The starting design was a 115-residue nanobody (VHH) directed at a DUF982 domain-containing protein from Rhizobiaceae. Residues are numbered sequentially along each chain, not by an antibody scheme.

Target: MSTLVIESDFTVAWKVPVQVRVGRGFVESVRGPEEGLQYLSYRWPVTSGTCYDEARLKCLRALQKRFPCEAARDAFILAAQEARMLAS

Starting design: QVQLVESGGALVQPGGSLRLSCAASGFTYPPLFMRWYRQAPGKEREWVAGMLILYDLTSYEDSVKGRFTISRDDARNTVYLQMNSLKPEDTAVYYCNVFSGQHYWGQGTQVTVSS

The two are predicted to dock like this:
């Protein structure tokens, strides 16, 4: 059996939230890789693309403490730009 | 309204087994993470186990590894905690937790392991 073990706690947060807009809605704050994965899984307009794939992987690895949390933020920003969801 | 409901807590003898349930409802999107915590009298609430549901990824606190197992029911938005080889030190109120913009907690279910 191959089970990928996630470190306890899942509460890692970004120092500065990322601001996004889903469709024509209000700007929403994404506060860390856990929320990032929620958006990428359920609220993204197209669940494909290089930046999308990288953001999913890096947010997951950040939750496992196998990738720097702030670098996962950078990947999430690039995915948000790719999907035209990044807000100023 | 968001609701988390734990069930399955009981009084059992050492070495016994219990299965706890955590049912989630009222969320706009299915919870991505479900976590189990426990709190013994006079102690801080401590993390026990967690599941990243979409990826079937599980994690356990060291003292419960090999004895506790998380599973889920895809159809019902429900996560289970199978607790085997129970010890008196497992006595606690067990809580489930979901994070979706904020932390949501159930009311807890009492597990008592005593002769």
């Amino acid at each position: 059996m191959s089970t990928l073990v996630i470190e306890s706690d899942f509460t890692v947060a970004w120092k500065v939230p990322v601001q996004v807009r889903v469709g024509r809605g209000f700007v929403e704050s994404v506060r860390g890789p856990e929320e990032g994965l929620q958006y990428l899984s359920y609220r993204w307009p197209v669940t494909s693309g290089t930046c999308y794939d990288e953001a999913r992987l890096k947010c997951l690895r950040a939750l496992q403490k196998r990738f720097p949390c702030e670098a996962a933020r950078d990947a999430f920003i690039l995915a948000a730009q790719e999907a035209r969801m990044l807000a100023s | 309204q968001v609701q988390l409901v734990e069930s399955g807590g009981a009084l059992v003898q050492p070495g016994g087994s219990l299965r706890l349930s955590c049912a989630a409802s009222g969320f706009t999107y299915p919870p991505l993470f479900m976590r189990w915590y426990r709190q013994a009298p006079g102690k801080e609430r401590e993390w026990v186990a967690g599941m990243l549901i979409l990826y079937d990824l599980t994690s356990y606190e060291d003292s419960v590894k090999g004895r506790f197992t998380i599973s889920r029911d895809d159809a019902r938005n429900t996560v289970y905690l199978q607790m085997n080889s129970l010890k008196p030190e497992d006595t606690a109120v067990y809580y489930c937790n979901v994070f979706s913009g904020q932390h949501y907690w159930g009311q807890g279910t009492q597990v008592t392991v005593s002769s």

In CDR1, Tyr29, Pro30, Leu32 and Phe33 lay against a largely helical target surface, and Arg35 formed a salt bridge with target Glu34. CDR2 met target Arg56 and Leu60, while CDR3 reached target Arg31, Glu34 and Glu35. All structures and effects described here were computed, not measured, and may not reflect real binding.

## Mutant 1

R35Q, L54M and F99E altered the salt-bridging arginine, a leucine grazing target Ser41, and a phenylalanine resting on target Glu34 and Glu35. This binder was predicted to bind far less avidly than the parent sequence, and had no reliable placement. Removing a positive charge and adding a negative one beside two glutamates probably disfavored association.

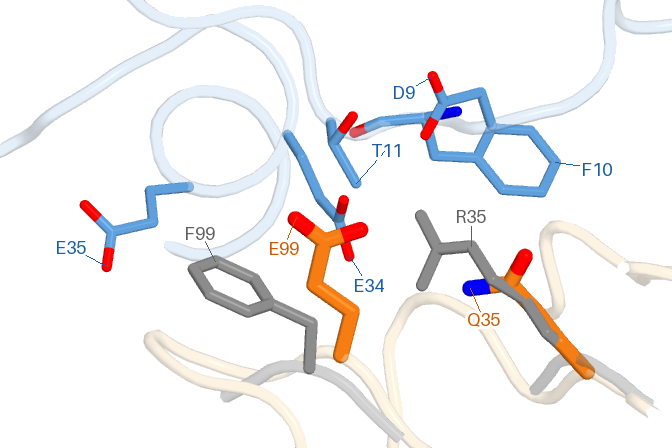
F99E and R35Q overlaid on the parent pose near target Phe10, Glu34 and Glu35, with old side chains gray, new ones orange and target residues blue. These views use one predicted model apiece and draw its polar contacts as dashes; the text goes by what most predictions agree on, which may be fewer bonds.

## Mutant 2

Y29S removed a ring lying on target Tyr42 and Arg43, R35K altered the partner of target Glu34, and S59Y replaced a serine without steady contact. The variant was a weaker predicted binder, and its position was uncertain. Since lysine retains the charge, the lost ring was a plausible cause.

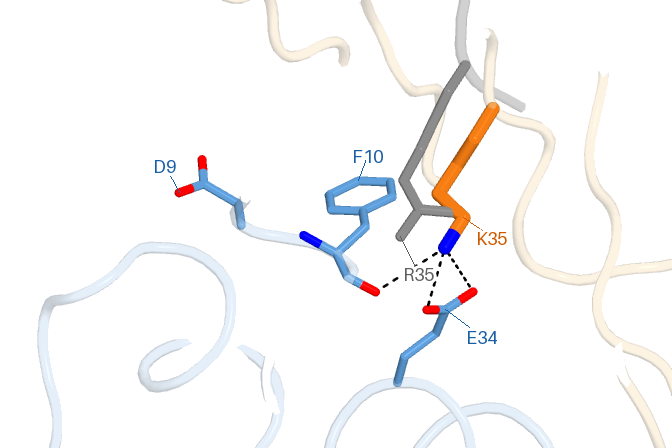
R35K near target Asp9, Phe10 and Glu34.

## Mutant 3

P30R, F33E and R35L replaced residues touching target Tyr42 (Pro30), Phe10, Glu34 and Leu63 (Phe33), and Phe10 and Glu34 (Arg35). The computed verdict was severe impairment. No dependable pose emerged, perhaps because target Glu34 would face another acid instead of a countercharge.

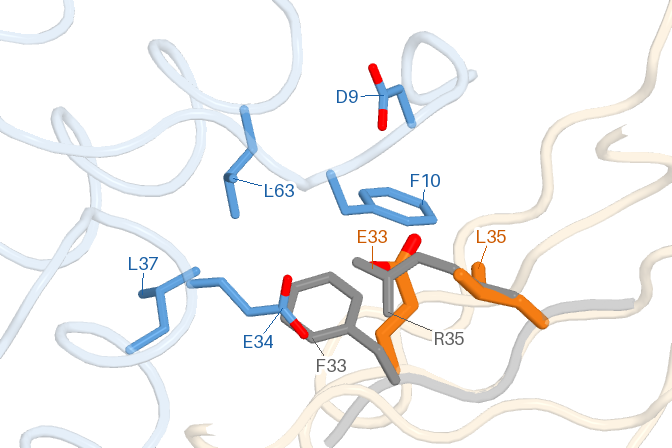
F33E and R35L overlaid on the parent pose near target Phe10, Glu34 and Leu63.

## Mutant 4

Y29L alone replaced the tyrosine contacting target Tyr42 and Arg43. In silico, it lowered affinity, and the binder could not be placed with confidence. Leucine presumably could not match a flat ring against aromatic and guanidinium groups.

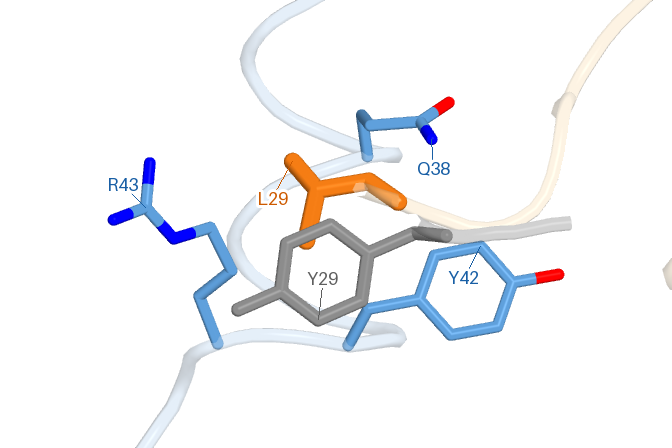
Y29L overlaid on the parent pose near target Tyr42 and Arg43.

## Mutant 5

R35K again altered the residue paired with target Glu34, while T58P replaced a threonine lacking steady contact. The binder was expected to grip about as firmly as the parent sequence, which was retained. Lys35 kept the salt bridge but not the packing on target Phe10, and Pro58 brushed target Thr3 and Leu4. Positive charge apparently sufficed at position 35 in this background.

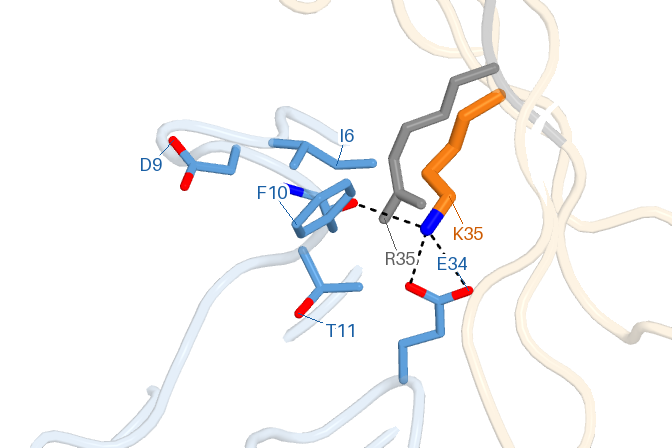
R35K near target Phe10, Thr11 and Glu34.

## Mutant 6

F33S removed the ring touching target Phe10, Glu34 and Leu63, and S59W enlarged a residue with no stable partner. The mutant was predicted to bind more avidly and became the parent sequence. Ser33 hydrogen-bonded to target Glu34, Trp59 covered target Phe10, Leu63 and Gln64, and Arg35 gained hydrogen bonds to target Ser8 and Thr11. Tryptophan seemingly took over the hydrophobic role while serine served the carboxylate, although neither change was tested alone.

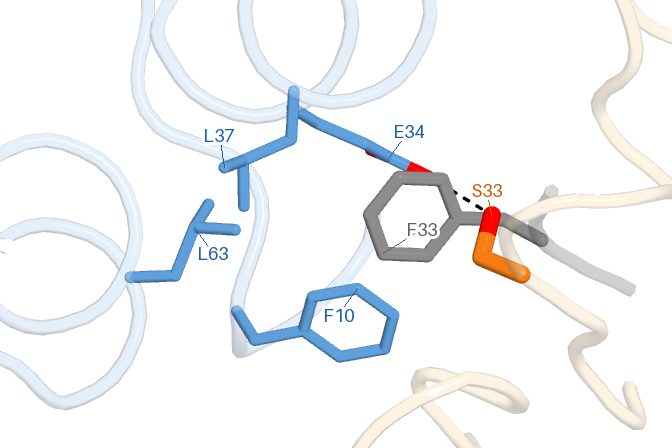
F33S near target Phe10, Glu34 and Leu63.

## Mutant 7

Before L32F, F99L and H103Y, Leu32 touched target Glu34, Leu37 and Gln38, Phe99 touched target Glu35 and Gln38, and His103 had no lasting contact. The variant was a stronger predicted binder and was carried forward. Phe32 extended to target Tyr42, Leu99 added packing on target Glu34, and Tyr103 hydrogen-bonded to that glutamate. Fuller coverage of the helix probably underlay the joint gain.

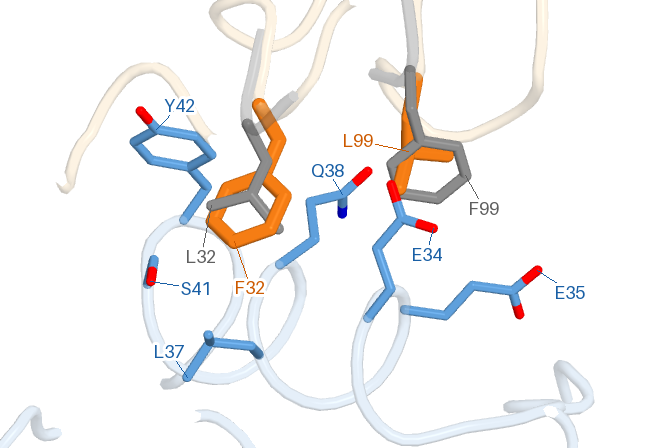
L32F and F99L near target Glu34, Glu35, Gln38 and Tyr42.

## Mutant 8

S33Y and Y103L replaced residues that each hydrogen-bonded to target Glu34. The modelled result was a large impairment, without a trustworthy pose. Leucine cannot supply that side-chain bond, and tyrosine may have crowded position 33.

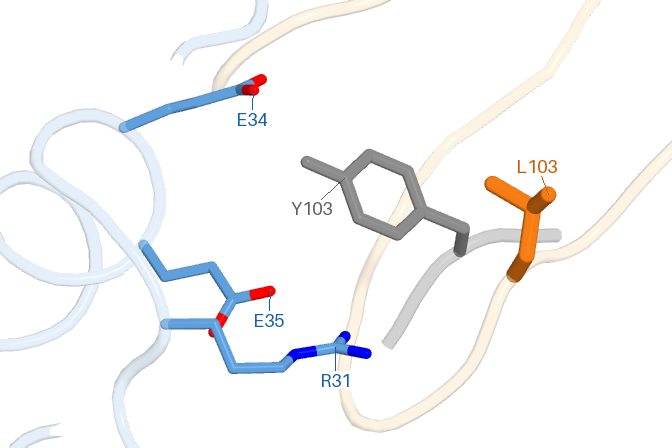
Y103L overlaid on the parent pose near target Arg31, Glu34 and Glu35.

## Mutant 9

L99I, S100A and G101T altered CDR3, where Leu99 lay on target Glu34, Glu35 and Gln38, Ser100 skimmed Gln38, and the Gly101 backbone hydrogen-bonded to it. Computed affinity fell sharply. Ile99 and Ala100 made only glancing contact, Thr101 disengaged, and Tyr29 lost a hydrogen bond to target Arg43. The β-branched side chains may have distorted the loop.

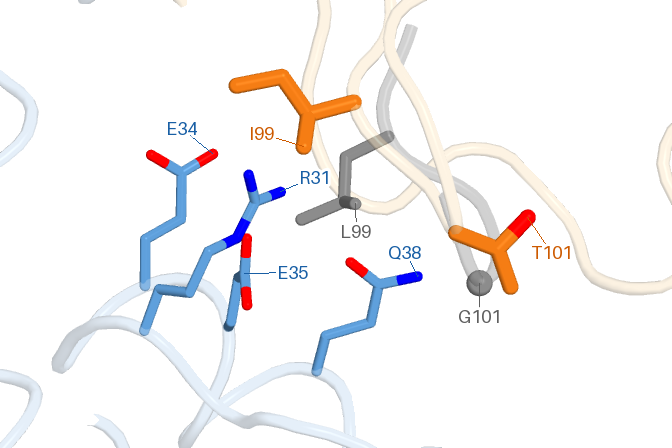
L99I and G101T near target Glu34, Glu35 and Gln38.

## Mutant 10

M34V replaced a CDR1 methionine with no steady target contact. The binder was expected to grip more firmly and became the parent sequence. Val34 made no contact either, but framework Arg45 and Trp47 formed backbone-to-backbone hydrogen bonds with target Ile6, and binder Tyr37 met target Val5. The effect was apparently indirect, possibly through altered packing within the nanobody.

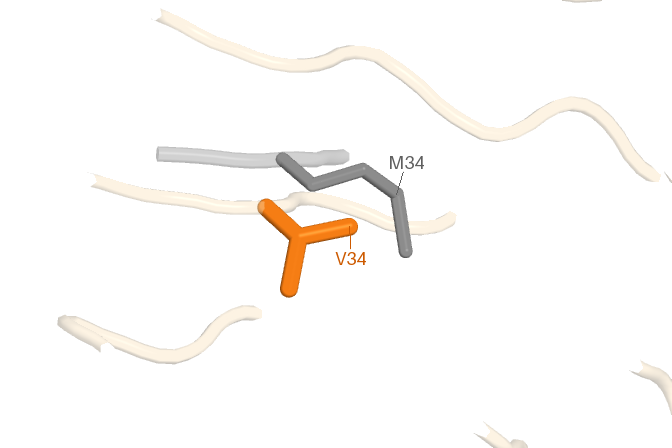
M34V, with no target residue close enough to be drawn.

## Mutant 11

P31I, I53L and L57I replaced a proline grazing target Tyr42, an isoleucine without steady contact, and a leucine against target Gln64. The mutant was predicted to bind more avidly and was adopted. Ile57 stayed on Gln64, neither Ile31 nor Leu53 engaged, and Tyr103 gained packing on target Glu35. These small differences did not clearly explain the gain.

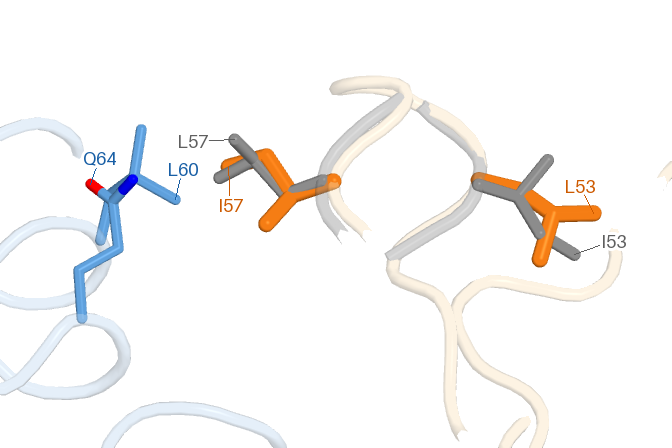
L57I and I53L near target Leu60 and Gln64.

## Mutant 12

S33Y alone replaced the serine hydrogen-bonded to target Glu34. The variant was a much weaker predicted binder. Tyr33 touched Glu34 without that bond, Phe32 lost contact with Glu34, and Arg35 lost its bond to target Ser8. The starting design had accommodated phenylalanine here, so the remodelled interface had probably left too little room for a ring.

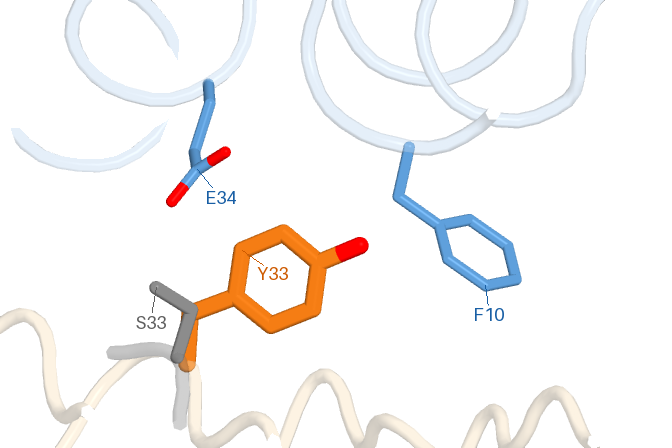
S33Y near target Phe10 and Glu34.

## Mutant 13

F32T, S33R and R35Y replaced the ring spanning target Glu34 to Tyr42, the serine bonded to Glu34, and the arginine engaging target Ser8, Phe10, Thr11 and Glu34. The prediction was severe impairment, with the binding position unresolved. Moving the positive charge to position 33 apparently did not compensate for the other losses.

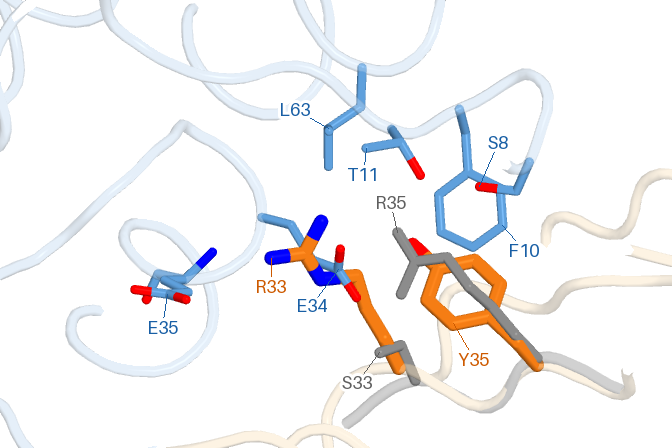
R35Y and S33R overlaid on the parent pose near target Ser8, Phe10, Thr11 and Glu34.

## Mutant 14

Before F32V, G50W and Y103R, Phe32 covered target Glu34, Leu37, Gln38 and Tyr42, Gly50 barely reached target Phe10, and Tyr103 engaged target Glu34 and Glu35. In silico, affinity dropped. The pose shifted, with Val32 retaining only Gln38 and Tyr42. Trp50 met target Phe10, Glu34 and Leu63, and Arg103 formed a salt bridge with Glu34, but these additions seemingly failed to offset the disturbed fit.

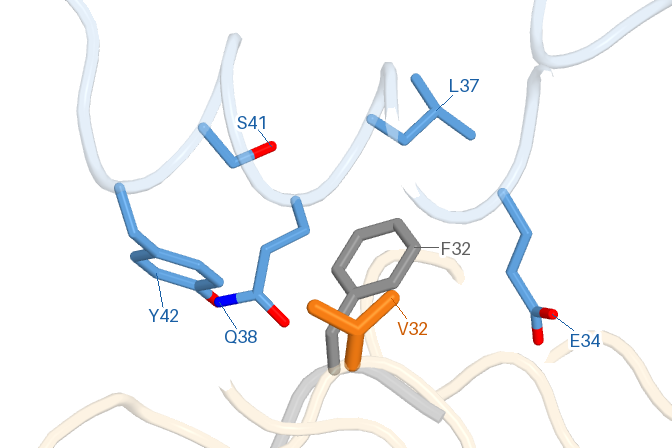
F32V near target Leu37, Gln38 and Tyr42.

## Mutant 15

Y29T, R35H and Y103N replaced the partner of target Tyr42 and Arg43, the arginine bridging target Ser8, Thr11 and Glu34, and the tyrosine on target Glu34 and Glu35. The binder was expected to grip far less firmly. Thr29 lost contact and Asn103 nearly did. His35 still touched target Phe10 and hydrogen-bonded to Glu34, but lacked the salt bridge and the bonds to Ser8 and Thr11. The shorter side chains probably lacked reach.

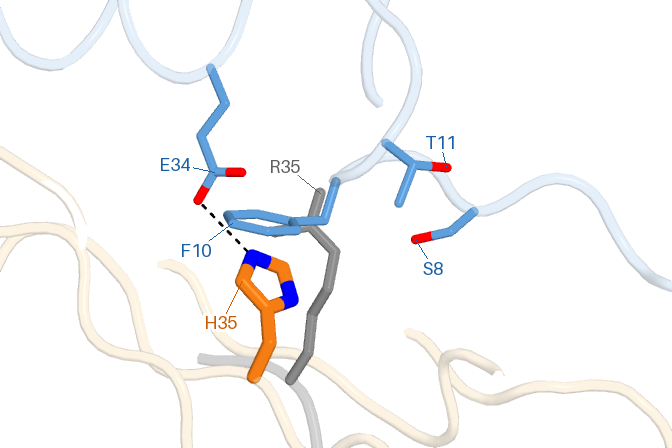
R35H near target Ser8, Phe10, Thr11 and Glu34.

## Mutant 16

Y55L and I57Y replaced CDR2 residues lying on target Leu37 and Leu60, and on target Gln64, respectively. The mutant was predicted to bind much less avidly. Leu55 kept only Leu60, Tyr57 remained on Gln64, and Leu52 lost target Leu63. Moving the aromatic bulk may have unseated the loop.

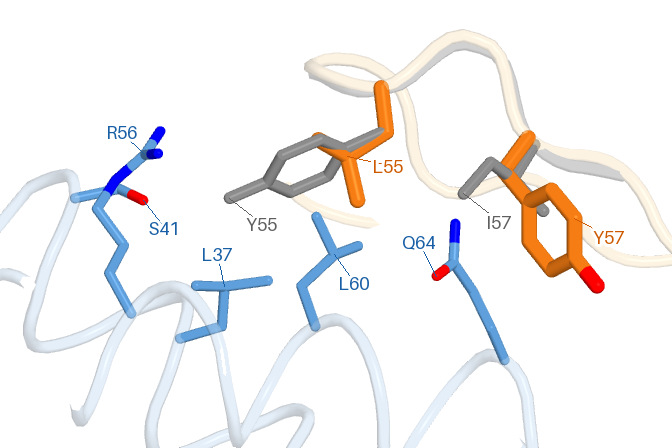
Y55L and I57Y near target Leu37, Leu60 and Gln64.

## Mutant 17

R35L removed the arginine engaging target Ser8, Phe10, Thr11 and Glu34, while L54F and G101E altered residues skimming target Ser41 and Tyr42, and Gln38 and Arg43, respectively. The variant was a far weaker predicted binder and could not be reliably positioned. Loss of the salt bridge and its neighboring hydrogen bonds was a likely contributor.

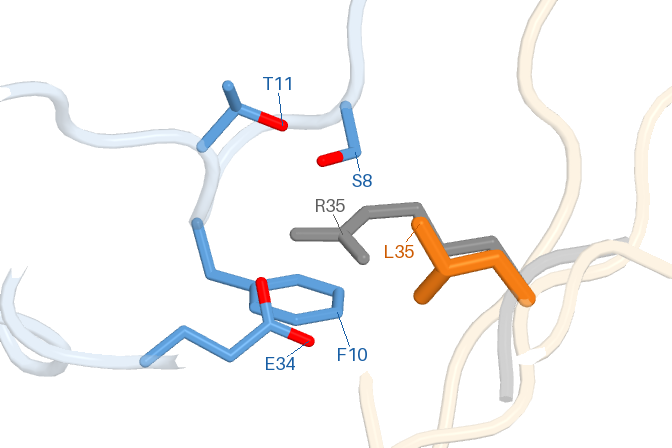
R35L overlaid on the parent pose near target Ser8, Thr11 and Glu34.

## Final design and target preferences

Mutant 11 was the best design, with a confidently modelled interface and far better predicted binding than the start. It carried P31I, L32F, F33S, M34V, I53L, L57I, S59W, F99L and H103Y.

Final design: QVQLVESGGALVQPGGSLRLSCAASGFTYPIFSVRWYRQAPGKEREWVAGMLLLYDITWYEDSVKGRFTISRDDARNTVYLQMNSLKPEDTAVYYCNVLSGQYYWGQGTQVTVSS

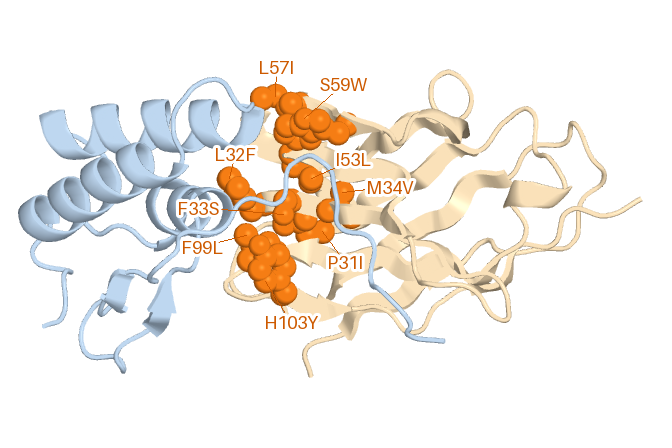
The final complex, with the target pale blue, the binder pale orange and side chains differing from the start as orange spheres.

The predictions favored surrounding target Glu34 with a positive residue at binder position 35 and hydrogen-bond donors at 33 (serine) and 103 (tyrosine). Arginine at 35 also reached target Ser8 and Thr11, although lysine was tolerated early on. Around this polar center, they favored rings: Tyr29 on target Tyr42 and Arg43, Phe32 along the helix bearing Gln38, Tyr55 on target Leu37 and Leu60, and Trp59 on target Phe10. Leucine suited binder position 99, and valine at 34 accompanied framework backbone pairing with target Ile6.

The predictions disfavored tyrosine at binder position 33 in the remodelled interface and leucine at 29, each tested alone. Combined changes also argued, less directly, against losing the charge at 35, placing acids near target Glu34 and Glu35, shrinking the rings at 32 and 55, and adding β-branched residues at 99 and 101.